The target was a YdhG-like domain-containing protein from Leifsonia, or possibly one domain of it: MARGVEADTVEEYLDRIGEPFSAALRTVRDRIVELLPEAEQVISYRVPVFRYHGRGLIGLSATAKECSLLLMSPPAAAALDGTLSEGSFSGATLHFPPDAPLGVDTLRTIIAYRVAEAAR

The starting binder was a nanobody (VHH) of 119 residues: QWQLVESGGGLVQAGGSLRLSCTASGFAVSDFIMGWYRQTAGNEREWVAFILTSGRTSYADSVKGRFTISRDNAKNTVYLQMNSLKPEDTAVYYCAAFSILGGRLLEYWGQGTPVTVSS

The site centered on a helical stretch of the target from Arg108 to Glu117, flanked by residues around Leu35, Tyr52 and Ala79. In the starting complex, binder residues Ile33 (CDR1), Phe50 and Leu52 (both CDR2) gathered around target Tyr113, while Phe98, Ile100 and Leu105 of CDR3 covered adjoining, mostly nonpolar surface. Binder Tyr37, Arg56 and Ser58 added hydrogen bonds. Numbering is sequential along each chain and follows no antibody scheme.

All structures and effects on binding were computed, with none measured in the laboratory. Each trial made one mutation in the template, meaning the best design up to that point, and was judged against it.

In trial 1, the CDR2 mutation L52F sent computed binding sharply down. Leucine had rested against target Tyr113, but with phenylalanine the complex could not be modelled reliably. Aromatic rings often pair well, so the loss may reflect a lack of room for a larger, more rigid side chain.

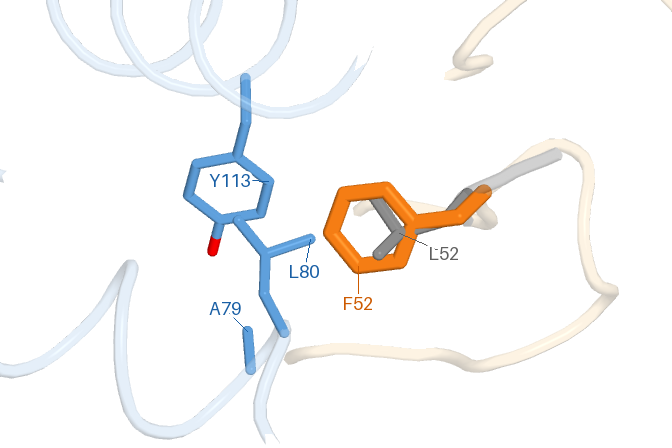
L52F beside target Ala79, Leu80 and Tyr113, with the old side chain in gray, the new one in orange and target residues in blue. Throughout, dashed lines are the polar contacts of just the one model drawn; the description keeps to bonds found in a majority of the models.

Trial 2, F98Y in CDR3, gave a far poorer predicted binder. Phenylalanine had covered target Ala116 and Ala119, and the variant had no dependable placement on the target. Alanine side chains offer a hydroxyl no hydrogen-bonding partner, so burying one there could be costly.

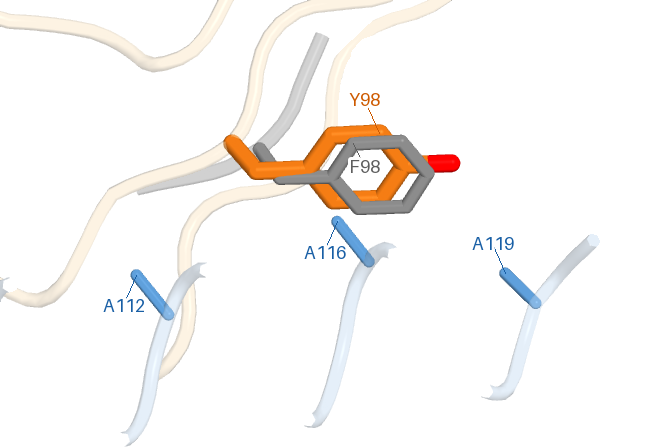
F98Y with target Ala112, Ala116 and Ala119.

For the CDR3 mutation G103L in trial 3, the predicted effect was negative. Glycine had only grazed target Glu34, Leu35 and Pro37, whereas leucine lay against Glu34. The added contact set a hydrophobic group beside a charged residue and apparently did not repay the cost of accommodating it.

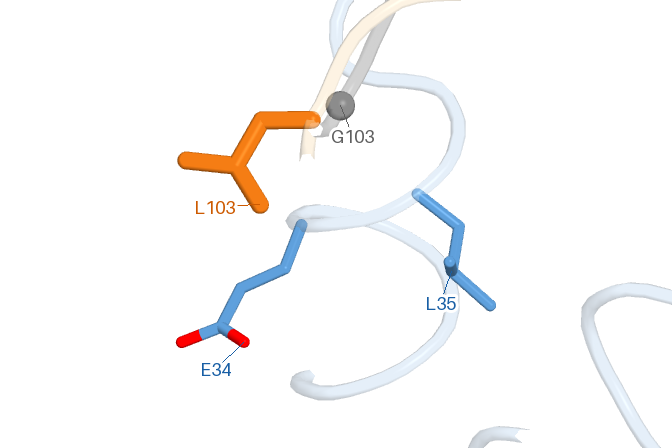
G103L near target Glu34 and Leu35.

F50D, made in CDR2 in trial 4, was predicted to destabilize the complex severely. The phenyl ring had spanned target Tyr113, Ala116 and Glu117, and no trustworthy binding geometry emerged without it. Aspartate probably sacrificed that nonpolar coverage while bringing a negative charge close to Glu117.

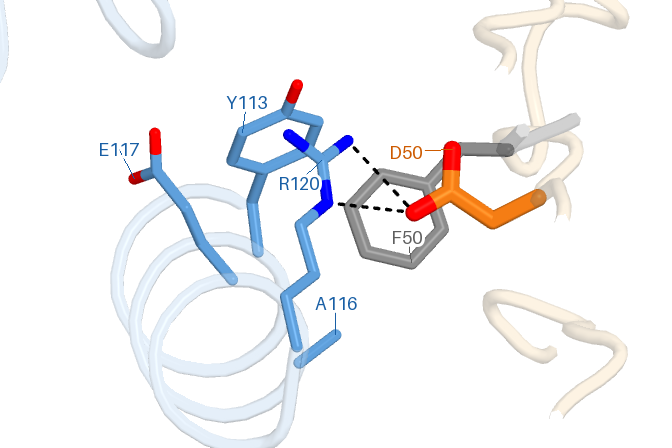
F50D facing target Tyr113, Ala116, Glu117 and Arg120.

Trial 5 introduced F98L, and computed binding went down steeply. The model could not establish what replaced the ring's contacts with target Ala116 and Ala119. Leucine is hydrophobic but smaller and branched, so this result and that for tyrosine together suggested a need for a flat, wholly nonpolar face over the alanines.

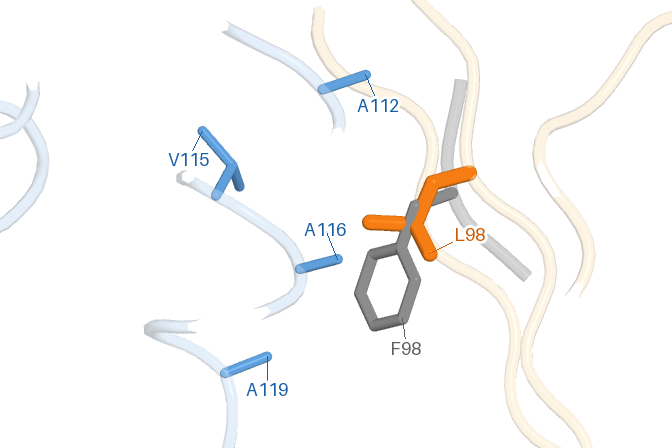
F98L with target Ala112, Val115, Ala116 and Ala119.

The predicted effect of F50Y in trial 6 was strongly negative. Tyrosine retained the ring that had lain across target Tyr113, Ala116 and Glu117, yet the binder's position became uncertain. Like aspartate, it brought polar oxygen into what may have been a snug, water-excluding contact.

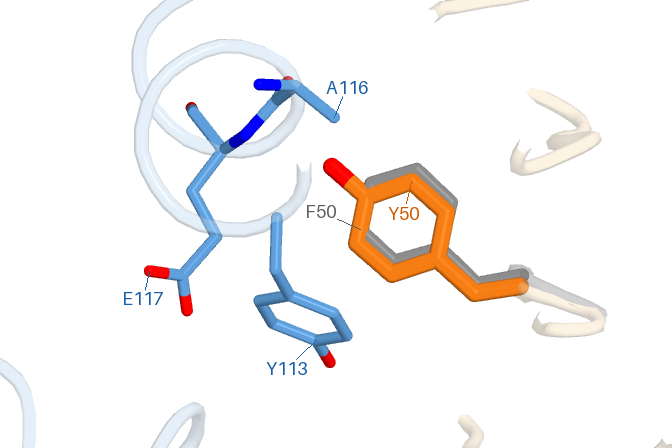
F50Y beside target Tyr113, Ala116 and Glu117.

In trial 7, I33V in CDR1 produced a much poorer predicted binder. Isoleucine had touched target Ala112 and Tyr113, while the valine variant yielded no reliable complex. Valine is one carbon smaller and may have fallen short of the helix, where the small alanine could do little to close the gap.

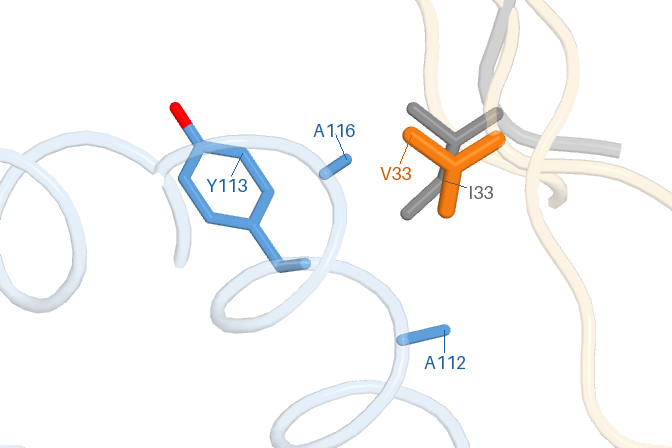
I33V opposite target Ala112, Tyr113 and Ala116.

With G103W in trial 8, computed binding went down. Tryptophan leaned on target Glu34, where glycine had made only glancing contact. Despite its size, the indole found the same partner as leucine had, suggesting that this edge of the site offered it no hydrophobic pocket.

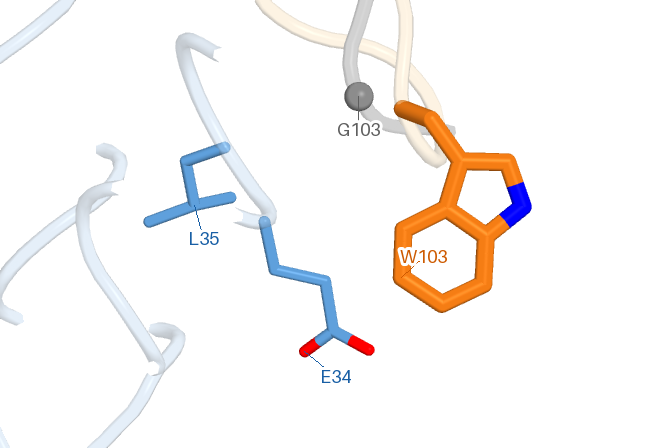
G103W near target Glu34 and Leu35.

Trial 9, I33L, was predicted to stabilize the complex, and the variant became the template. Leucine kept the contact with target Tyr113 but exchanged Ala112 for Ala116, one helical turn along. Because leucine and isoleucine are isomers, the gain pointed to shape: branching farther from the backbone than in isoleucine or valine probably suited this helix face better.

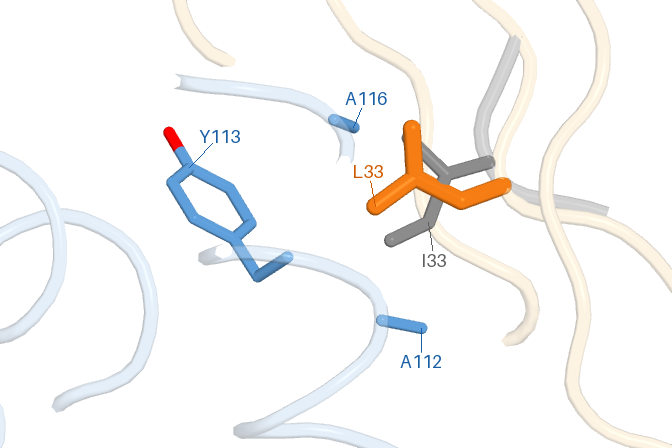
I33L opposite target Ala112, Tyr113 and Ala116.

In trial 10, G103Q left computed binding essentially unchanged and was not retained. Glutamine settled against target Glu34, which glycine had merely brushed, and binder Leu105 gained a contact with target Leu36. A flexible, neutral amide may have been easy to accommodate there, but the extra contacts brought no net benefit.

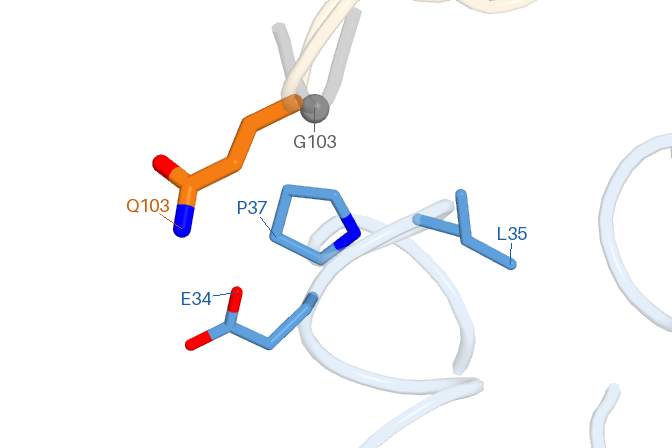
G103Q with target Glu34, Leu35 and Pro37.

The CDR2 mutation S58V in trial 11 had a positive predicted effect and joined I33L in the template. Serine had formed a hydrogen bond with target Tyr113, and valine gave this up for contact with Ala79. Interfacial hydrogen bonds must compete with water, so covering an alanine methyl group may have been worth more than the bond that was lost.

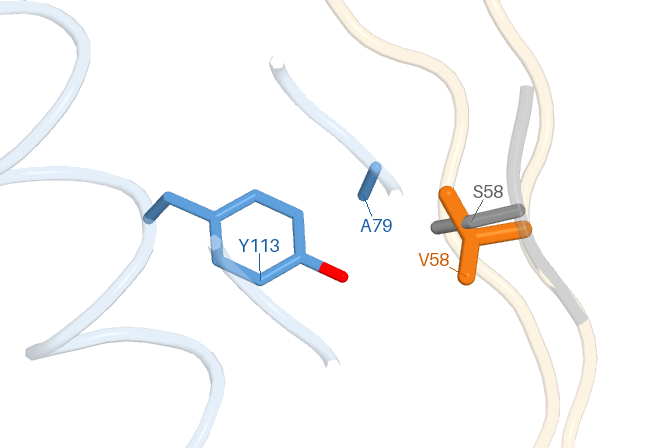
S58V with target Ala79 and Tyr113.

Trial 12, L52V, gave a poorer predicted binder. Both side chains met target Tyr113, so the identity of the partner did not explain the decline. With the larger phenylalanine also disfavored on the earlier template, leucine seemed to offer the most suitable reach and shape.

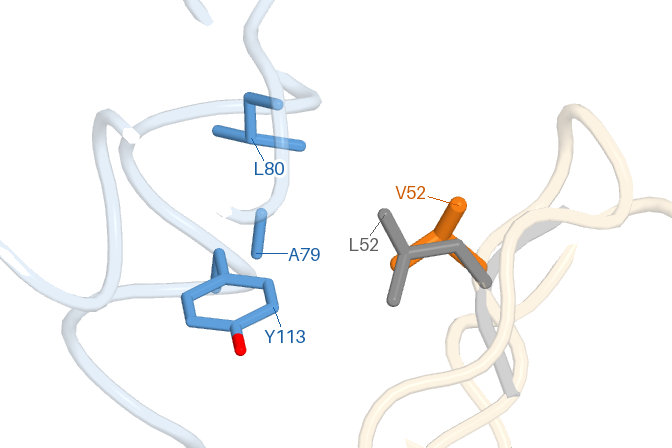
L52V beside target Ala79, Leu80 and Tyr113.

With L105V in CDR3, trial 13, computed binding went up, and the mutation was carried forward with I33L and S58V. Valine preserved leucine's contacts with target Tyr52 and Val115. Meanwhile, binder Ile100 regained a contact with target Ala112 that had lapsed since the starting design. The smaller side chain may have let the loop sit closer to the helix.

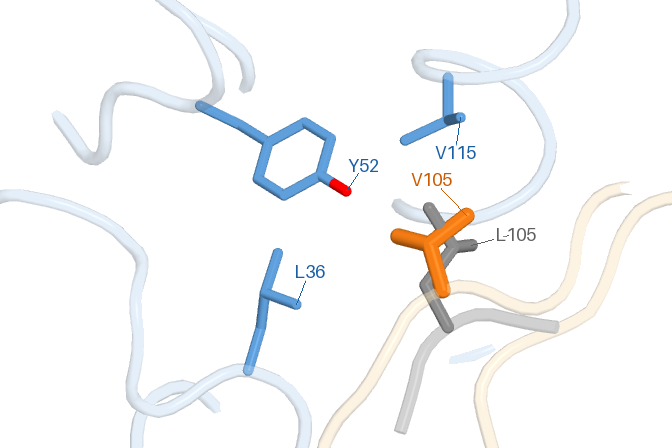
L105V among target Leu36, Tyr52 and Val115.

G103E, in trial 14, was predicted to destabilize the complex. Glycine had skimmed target residues Glu34 to Pro37, whereas glutamate rested on Pro37. Binder Arg45 gained a hydrogen bond to the backbone of target Arg120, and target Val115 lost its contact with binder Val105 while gaining one with Phe98. These changes suggested an unfavorable shift of the loop, perhaps compounded by repulsion from target Glu34.

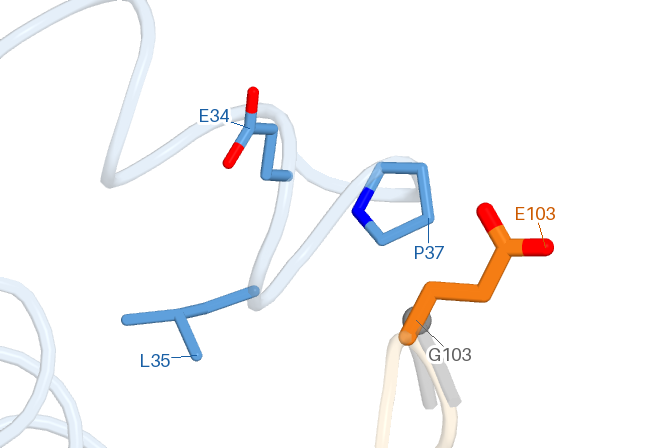
G103E near target Glu34, Leu35 and Pro37.

Trial 15 introduced G103V, whose predicted effect was negative. Valine made firmer contact with target Pro37 than glycine had, but binder Ile100 parted from target Ala112, and binder Val105 from target Val115. A side chain branched so near the backbone may have pushed CDR3 out of its preferred position.

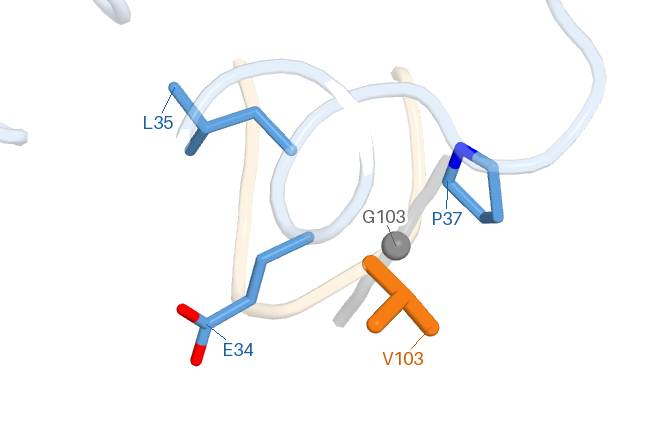
G103V with target Glu34, Leu35 and Pro37.

In trial 16, the CDR3 mutation S99A had a roughly neutral predicted effect, and the template was kept. Serine had been in marginal contact with target Ala112, and alanine had no persistent partner on the target. The hydroxyl therefore appeared to contribute little to recognition.

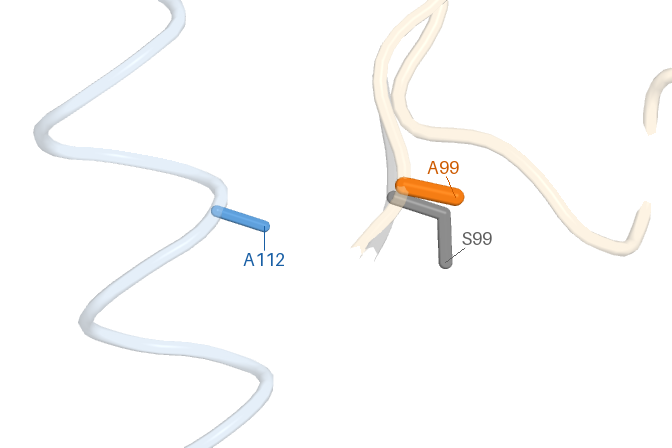
S99A near target Ala112.

The best design overall carried I33L, S58V and L105V and was a far better predicted binder than the start, with a confidently modelled interface. Its sequence was: QWQLVESGGGLVQAGGSLRLSCTASGFAVSDFLMGWYRQTAGNEREWVAFILTSGRTVYADSVKGRFTISRDNAKNTVYLQMNSLKPEDTAVYYCAAFSILGGRVLEYWGQGTPVTVSS

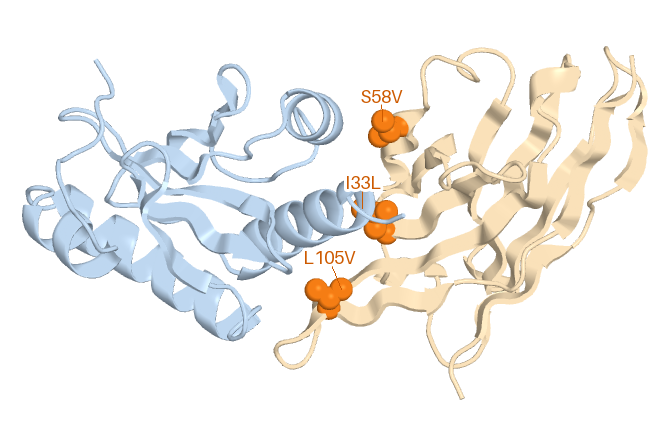
The whole final complex, with the target in pale blue, the binder in pale orange and the side chains introduced by I33L, S58V and L105V as orange spheres.

Against this target, the predictions favored a closely fitted nonpolar surface around Tyr113 and the nearby alanines. On the binder, that meant leucine at positions 33 and 52 and phenylalanine at 50, all meeting target Tyr113, with phenylalanine at 98 covering target Ala116 and Ala119. Compact valines were preferred on the flanks, at 58 against target Ala79 and at 105 against target Tyr52 and Val115.

Other binder residues completed the modelled interface, although their importance was not tested by mutation. Ile100 lay among target Leu35, Arg108, Ile111 and Ala112, with its backbone hydrogen-bonded to Arg108. Binder Tyr37 bonded to the target backbone at Ala116, as did binder Arg56 at Ala79 and Asp81. Framework residues Arg45 and Trp109 rested on target Arg120 and Ala119, respectively.

The predictions weighed most heavily against disturbing the binder's core, whether by adding a hydroxyl to Phe50 or Phe98, replacing their rings, shortening residue 33 or placing a ring at 52. At position 103, hydrophobic and acidic side chains were disfavored and glutamine was merely tolerated, so nothing tried improved on glycine. Overall, the predictions favored small adjustments of hydrophobic shape over added bulk or polarity.